Client: Which surface of the target does this minibinder cover? The target is a DUF2384 domain-containing protein from the FCB group of bacteria.

Target sequence: MSPSSKKKNKPIGTYVWASEGAKPLAASTISADAPSGPSYGSSAGLSFKDTGTLIRQLKRGLPMTAFDDLQGAMAVPAKTLASAANIAVRTLNRRRKEGRLQTDESERLFRIAVLYDRAIEVLGDQERARAWFKEPKKALGMKTPLQYADTEPGAREVENLLGRLEYGVFS

Starting binder: SLEELFEAKLRRNIERARALVAKFGSEEAYRAKIERNVRDVLENILNVEDEELIQSLTDHIVALFWPAKEAQ

Backbone model:
């Protein structure tokens, strides 16, 4: 019935994407009929038809092309993206030889891709999203959004900043 | 600019925001909240550092929400 559309956030309390409550926005790129959902994962070269397919691919491990595509889209050094995904350089080198990330690495990379795609949507274009993601923010204790996104709560806070920019002033 | 994009988003949301004022029952408290939130986004999320620009944009947004009185 309502499998994934949870209010899994701790919003700032004065605003929410009220329709956000439950559905993971990442899954909107998987559903051809997701009228209010933005396209998520596409900066990593990903396209999923539904949540089940997404879960299976994450468990199998995303291909290393997802890492390379996201790195190119964000225009950051490989080490910078790996750090945000909590992948040590030694591990990353091994994954390039194996061709795939592990499940946890894939989930963290996907989380970053979703945030970046959301930033493109909110900020209007890729150049603005790139700049925003790389600039320290006072709201994040002078960390960049990319740095802050290395944990689930931090990624949720980055999403909240984008929501405040998009909808939140009047909430 | 990012400031112009931000203003455009606020214009789209003004009708919903006016409904919130009616529910709060205190126009002055809600006005103060909006001013604070606008300044917070400009300063802390968009990294605007020019105080004159921050104040000017904040005043402009408030004026969109509460236009100058047409009947005094």
């Amino acid at each position: 019935m309502s499998p994934s559309s949870k209010k899994k956030n701790k919003p700032i309390g004065t605003y929410v994407w009220a329709s956000e409550g439950a559905k993971p926005l990442a899954a909107s790129t998987i559903s051809a009929d997701a009228p209010s959902g933005p396209s998520y994962g596409s900066s990593a070269g990903l396209s999923f038809k539904d949540t089940g397919t997404l879960i299976r691919q994450l468990k199998r491990g995303l291909p290393m092309t997802a890492f390379d595509d996201l790195q190119g889209a964000m225009a950051v050094p490989a080490k910078t993206l790996a750090s945000a995904a909590n992948i040590a350089v030694r591990t990353l080198n091994r994954r390039r030889k194996e061709g795939r990330l592990q499940t946890d690495e894939s989930e963290r990379l996907f989380r970053i891709a979703v945030l970046y795609d959301r930033a493109i949507e909110v900020l209007g274009d890729q150049e603005r999203a790139r700049a925003w993601f790389k600039e320290p923010k006072k709201a994040l204790g002078m960390k960049t959004p990319l740095q802050y996104a290395d944990t689930e709560p931090g990624a949720r806070e980055v999403e909240n900043l984008l929501g405040r920019l998009e909808y939140g002033v009047f909430s | 600019s990012l400031e112009e994009l931000f203003e455009a988003k606020l214009r789209r949301n003004i009708e919903r925001a006016r409904a919130l004022v009616a529910k709060f029952g205190s126009e002055e408290a809600y006005r103060a909240k909006i001013e604070r939130n606008v300044r917070d986004v400009l300063e802390n999320i968009l990294n605007v550092e020019d105080e004159e620009l921050i104040q000017s944009l904040t005043d402009h947004i408030v004026a969109l929400f509460w236009p100058a009185k047409e009947a005094q």

Consultant: The three-helix binder covers the target's last helix and tail, from Leu161 to Ser171, along with patches around Leu123 and Lys138. All structures and outcomes here are computed rather than measured, so real binding may differ.

Client: Suppose the binder carries alanine 17 to glycine and asparagine 44 to arginine. Does it become a poorer binder?

Consultant: No, a far better one, by prediction. In helix 1, Gly17 largely gives up alanine's contact with target Phe170. In helix 2, Arg44 keeps asparagine's contacts with target Lys138 and Ala139 and adds hydrogen bonding to the Lys138 backbone. That may secure the loop, though neither mutation is tested alone. This mutant becomes the parent, the design that further mutations build on.

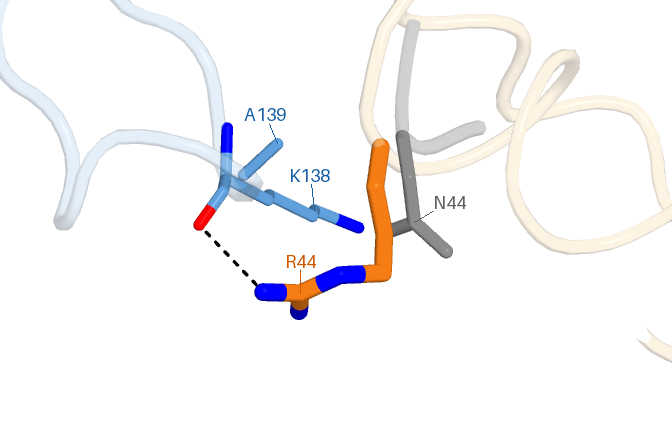
Asparagine 44 to arginine beside target Lys138 and Ala139, with the old side chain gray, the new one orange and target residues blue. Only one of the repeated predictions is pictured each time, with dashes for its possible hydrogen bonds; the text counts only contacts that most of the models share.

Client: How would you describe the impact of leucine 10 to isoleucine?

Consultant: Negative, the prediction says, so the parent stays. Leu10 in helix 1 rests against target Val169 and Phe170, whereas isoleucine only grazes them. Branching nearer the backbone probably fits this hydrophobic patch less well.

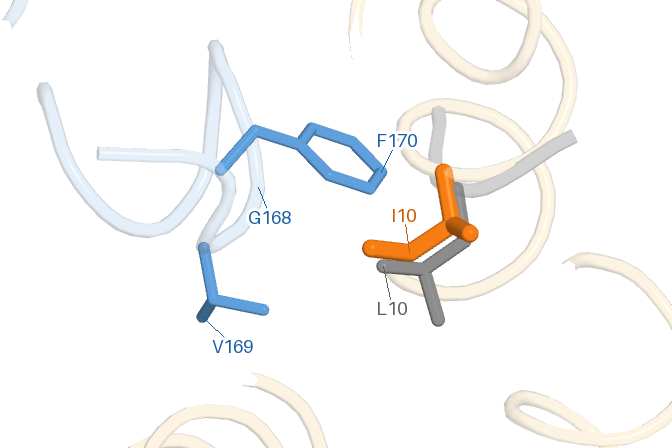
Leucine 10 to isoleucine, with target Gly168, Val169 and Phe170.

Client: Real talk, is arginine 16 to asparagine with phenylalanine 24 to tyrosine bad news?

Consultant: Yes, predicted binding suffers badly. Arg16 in helix 1 hydrogen-bonds to target Ser171 and the Tyr167 backbone, and the shorter asparagine holds neither. Loop position 24 makes no lasting contact either way, so lost reach at 16 is the likelier cause, though unproven.

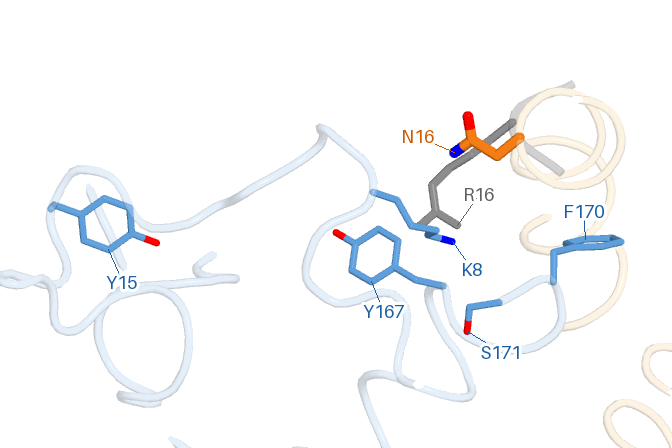
Arginine 16 to asparagine, with target residues including Tyr167, Phe170 and Ser171.

Client: Classify binding after asparagine 47 to glycine: increased, decreased or unchanged?

Consultant: Sharply decreased, as modelled. Asn47, in the loop after helix 2, hydrogen-bonds to the backbone of target Pro136. With glycine, the binder cannot be placed reliably. Removing the side chain and loosening the loop could both contribute.

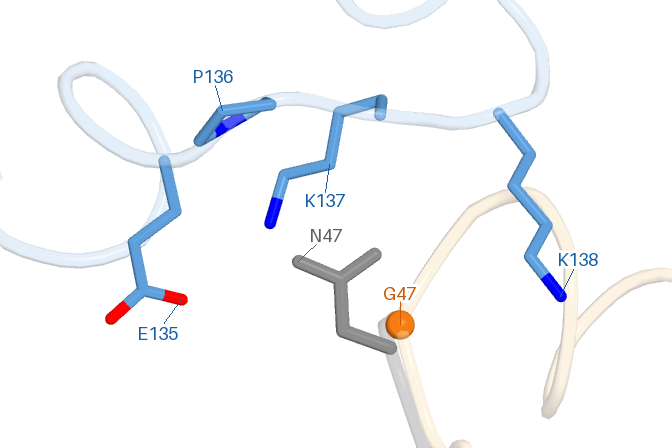
Asparagine 47 to glycine, with target Glu135 through Lys138.

Client: True or false: with phenylalanine 6 to methionine and arginine 44 to asparagine, the mutant binds less tightly than the parent.

Consultant: True, it is expected to bind far less tightly. The parent's Phe6 lies against target Leu165 and Val169, and its Arg44 holds target Lys138 and Ala139. The mutant has no dependable docked arrangement. Both patches may weaken, but the blame cannot be divided.

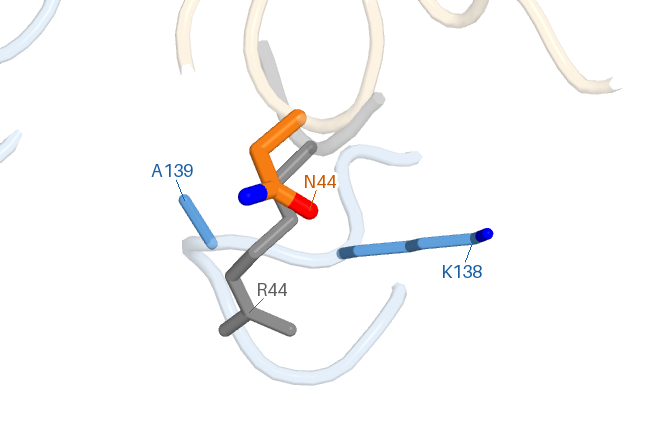
Arginine 44 to asparagine, with target Lys138 and Ala139.

Client: Suppose serine 56 goes to alanine. Is that a poorer binder?

Consultant: Yes, a poorer one in the prediction. Neither residue at this helix 3 position steadily touches the target. The binder shifts, bringing its Leu20 onto target Phe170 and its Asn47 to target Glu135, but these gains don't explain the decline.

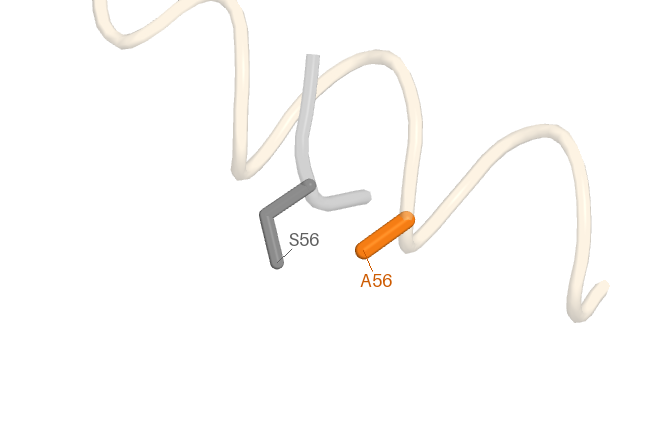
Serine 56 to alanine, with no target residue close enough to draw.

Client: What is the impact of aspartate 40 to serine?

Consultant: Strongly negative, going by the prediction. Asp40 in helix 2 forms a salt bridge with target Arg164, and the mutant's placement is uncertain. A small, neutral serine presumably cannot replace that charge pairing.

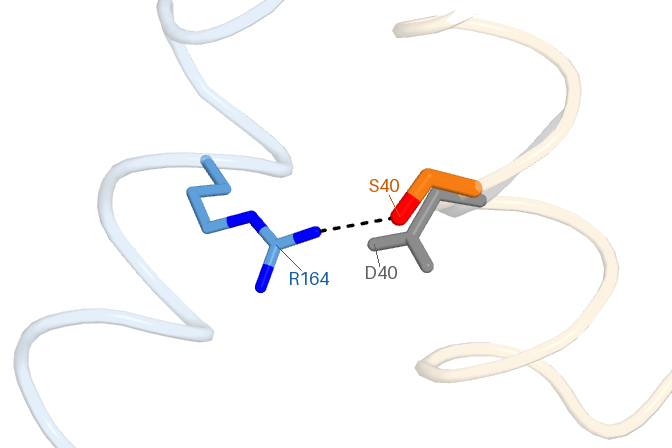
Aspartate 40 to serine, with target Arg164.

Client: Is arginine 12 to asparagine bad news for binding?

Consultant: Yes, computed binding drops steeply. Arg12 in helix 1 makes a salt bridge with target Glu166, which the short, uncharged asparagine loses. Binder Leu20 and Ile34 gain contacts with the target's tail, apparently too little to compensate.

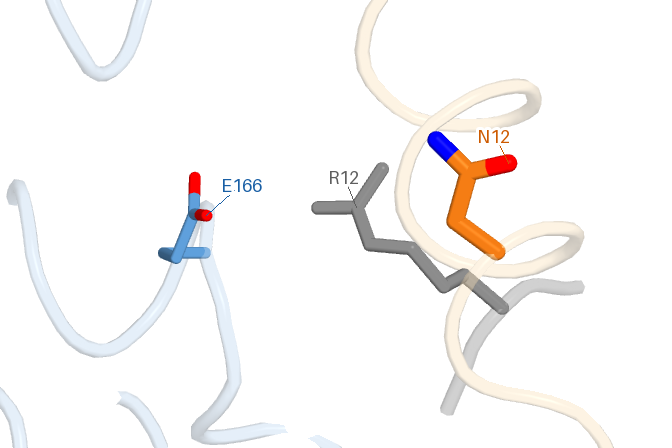
Arginine 12 to asparagine, with target Glu166.

Client: Does glutamate 43 to glutamine leave binding increased, decreased or unchanged?

Consultant: Decreased, by prediction. Both residues only brush target Lys138 from helix 2, and the mutant even gains contacts elsewhere. Losing a negative charge near that lysine may matter, but the contacts don't settle it.

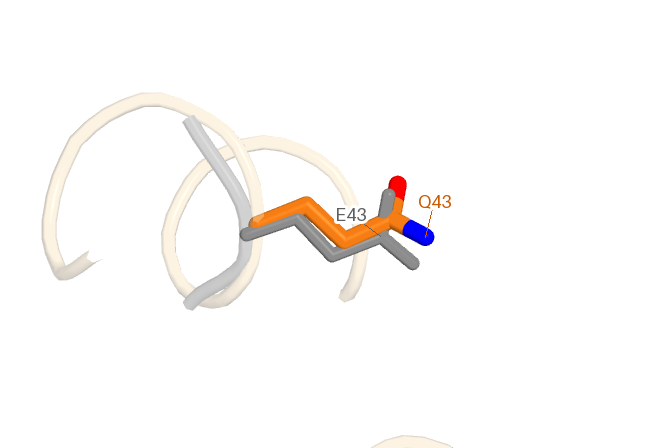
Glutamate 43 to glutamine, with no target residue near enough to show.

Client: True or false: leucine 57 to phenylalanine weakens binding relative to the parent.

Consultant: False; it is predicted to bind more tightly. Neither side chain has a lasting target contact from helix 3, although binder Asn13 now leans on target Tyr167. The larger ring may act indirectly, through the binder's own packing. Phe57 joins Gly17 and Arg44 in the parent.

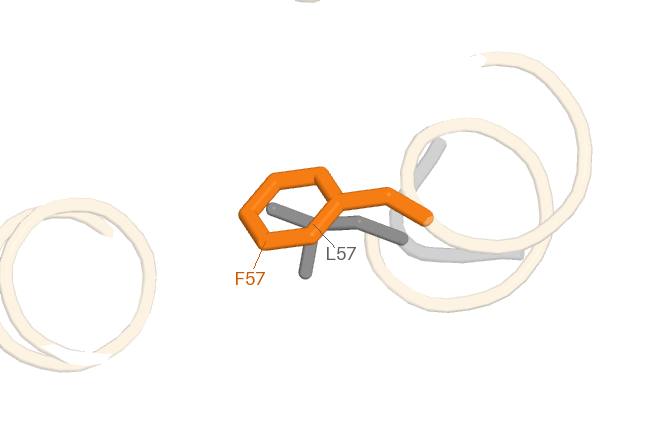
Leucine 57 to phenylalanine, with no target residue in drawing range.

Client: Suppose valine 38 to tryptophan and aspartate 40 to phenylalanine come together. A poorer binder?

Consultant: Yes, a far poorer one is expected. In the parent, Val38 meets target Val169 and Asp40 pairs with target Arg164, while the mutant yields no trustworthy complex. Losing the charge fits the serine result at 40, and tryptophan may also crowd the interface.

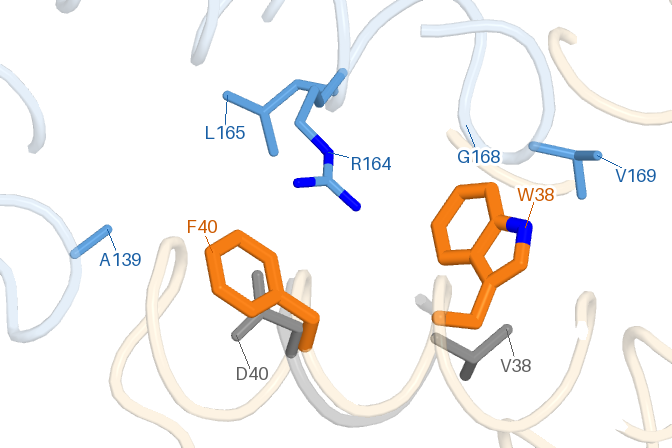
Valine 38 to tryptophan and aspartate 40 to phenylalanine, with target residues including Arg164, Leu165 and Val169.

Client: How would you describe the impact of leucine 42 to phenylalanine?

Consultant: Positive, as modelled, and the parent takes on Phe42. This helix 2 position has no steady hold on the target before or after. The binder repositions, its Phe6 leaving target Val169 and its Ile45 no longer pressing on target Trp132. Those losses don't explain the gain; internal repacking is one possibility.

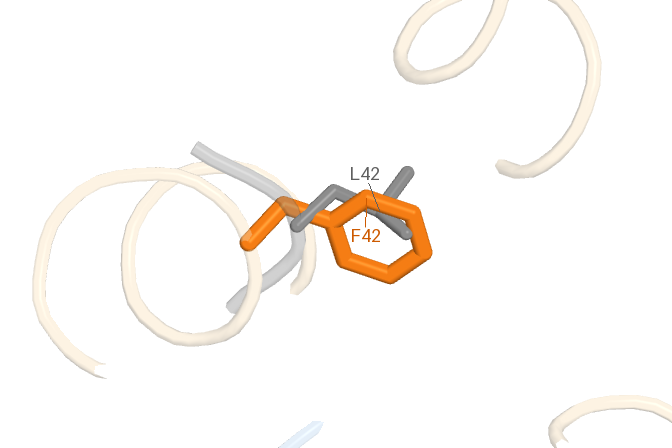
Leucine 42 to phenylalanine, with the old binder laid onto the new pose and no target residue close enough to draw.

Client: Frankly, is histidine 60 to leucine bad news?

Consultant: Yes, predicted binding suffers. His60 in helix 3 sits against target Trp17, and leucine loses that contact, perhaps because a flat ring suits tryptophan better. The binder also shifts, and its Ile61 trades target Val169 for Phe170 while its Asn13 loses a hydrogen bond to target Glu166.

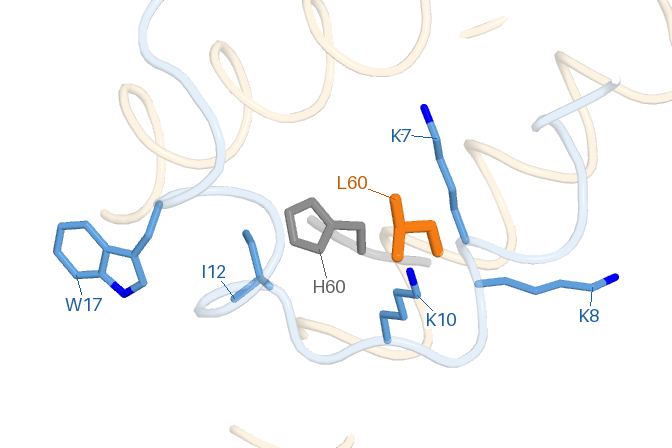
Histidine 60 to leucine, with target residues including Ile12 and Trp17.

Client: Classify the effect of leucine 10 to phenylalanine.

Consultant: Roughly unchanged in the prediction, so the parent keeps leucine. Leu10 now contacts target Phe170, while phenylalanine also reaches target Trp17 and Val169. Taken with isoleucine, this suggests that maintaining contact here matters more than extending it.

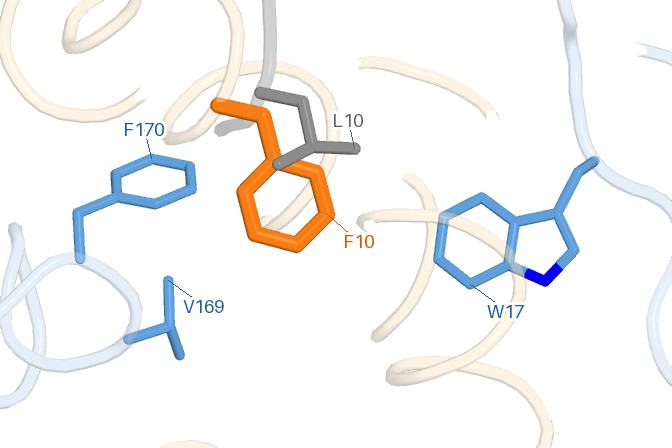
Leucine 10 to phenylalanine, with target Trp17, Val169 and Phe170.

Client: True or false: the aspartate 59 to isoleucine mutant binds less tightly than the parent.

Consultant: False; computed binding is roughly equal. Asp59 in helix 3 has no regular partner on the target, whereas isoleucine meets target Ile12. That hydrophobic contact apparently brings little net benefit, and Asp59 stays.

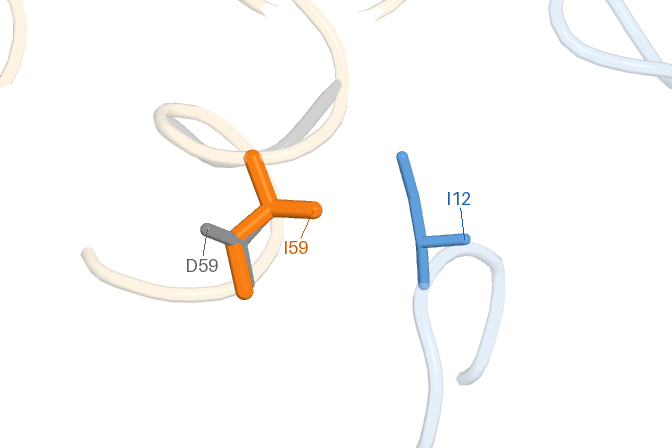
Aspartate 59 to isoleucine near target Ile12, with the old binder laid onto the new pose.

Client: Suppose phenylalanine 6 to methionine accompanies isoleucine 45 to methionine. Is the binder poorer?

Consultant: Yes, far poorer by prediction. Phe6 skims target Leu165, while Met6 skims target Trp17 and Val169 in a shifted pose. Met45 keeps isoleucine's backbone hydrogen bond to target Trp132 and its contacts with target Leu161, Arg164 and Leu165. The contacts therefore explain little, though flexible methionines may cost more to hold in place. Both mutants containing Met6 fare badly, but neither isolates it.

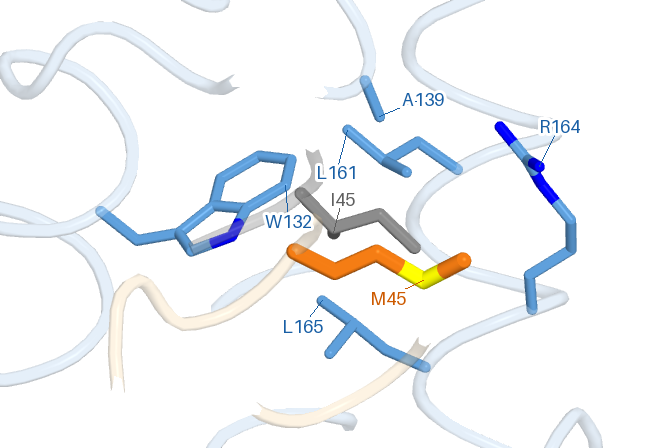
Isoleucine 45 to methionine, with target residues including Trp132, Leu161, Arg164 and Leu165.

Client: What impact does leucine 5 to glutamate have?

Consultant: A strongly negative one is expected. Leu5 in helix 1 nestles against target Leu123, and glutamate loses that contact, plausibly because a charge suits the greasy patch poorly. The binder shifts, separating its Lys9 from target Leu165 and its Leu10 from target Phe170.

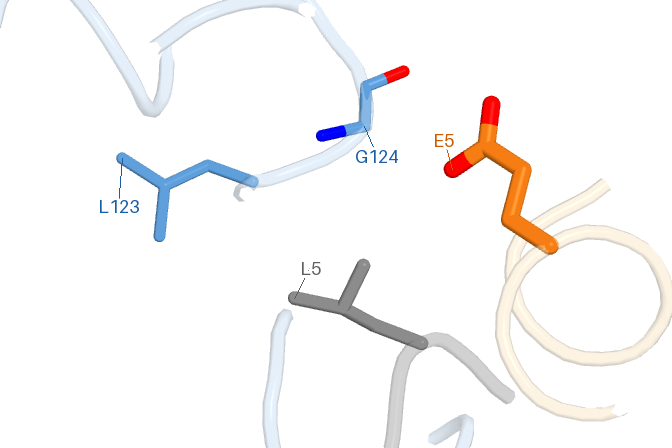
Leucine 5 to glutamate near target Leu123 and Gly124, with the old binder laid onto the new pose.

Client: Which design comes out best overall?

Consultant: The one combining alanine 17 to glycine, leucine 42 to phenylalanine, asparagine 44 to arginine and leucine 57 to phenylalanine. It is predicted to bind far better than the start, with a confidently modelled interface.

Final binder: SLEELFEAKLRRNIERGRALVAKFGSEEAYRAKIERNVRDVFERILNVEDEELIQSFTDHIVALFWPAKEAQ

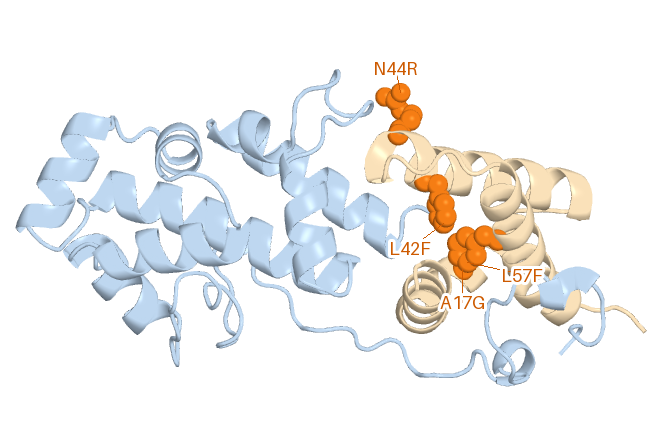
The final complex, with the target pale blue, the binder pale orange and side chains that differ from the start as orange spheres.

Client: So what does this target want from a binder?

Consultant: The predictions favor a hydrophobic face bordered by matching charges. They favor binder Leu5 against target Leu123, leucine or phenylalanine at binder position 10 against target Phe170, and binder His60 against target Trp17. Binder Val41, Ile45 and Leu46 cover target Leu165, while binder Leu20, Val38, Ile61 and Phe65 surround target Val169 and Phe170, though none of these is tested singly.

Among polar contacts, they favor a positive Arg12 opposite target Glu166, a negative Asp40 opposite target Arg164, and Asn47 bonding to the backbone of target Pro136. Long arginines at binder positions 16 and 44 also look useful, on the evidence of paired mutations. Away from direct contact, phenylalanine is favored at 42 and 57.

They disfavor removing the salt bridges, neutralizing binder Glu43, or putting glutamate at 5, isoleucine at 10, glycine at 47, alanine at 56, leucine at 60, or methionines at 6 and 45 together. Extra contacts alone do not reliably improve predicted binding, so preserving the existing charge pairs and hydrophobic fit comes first.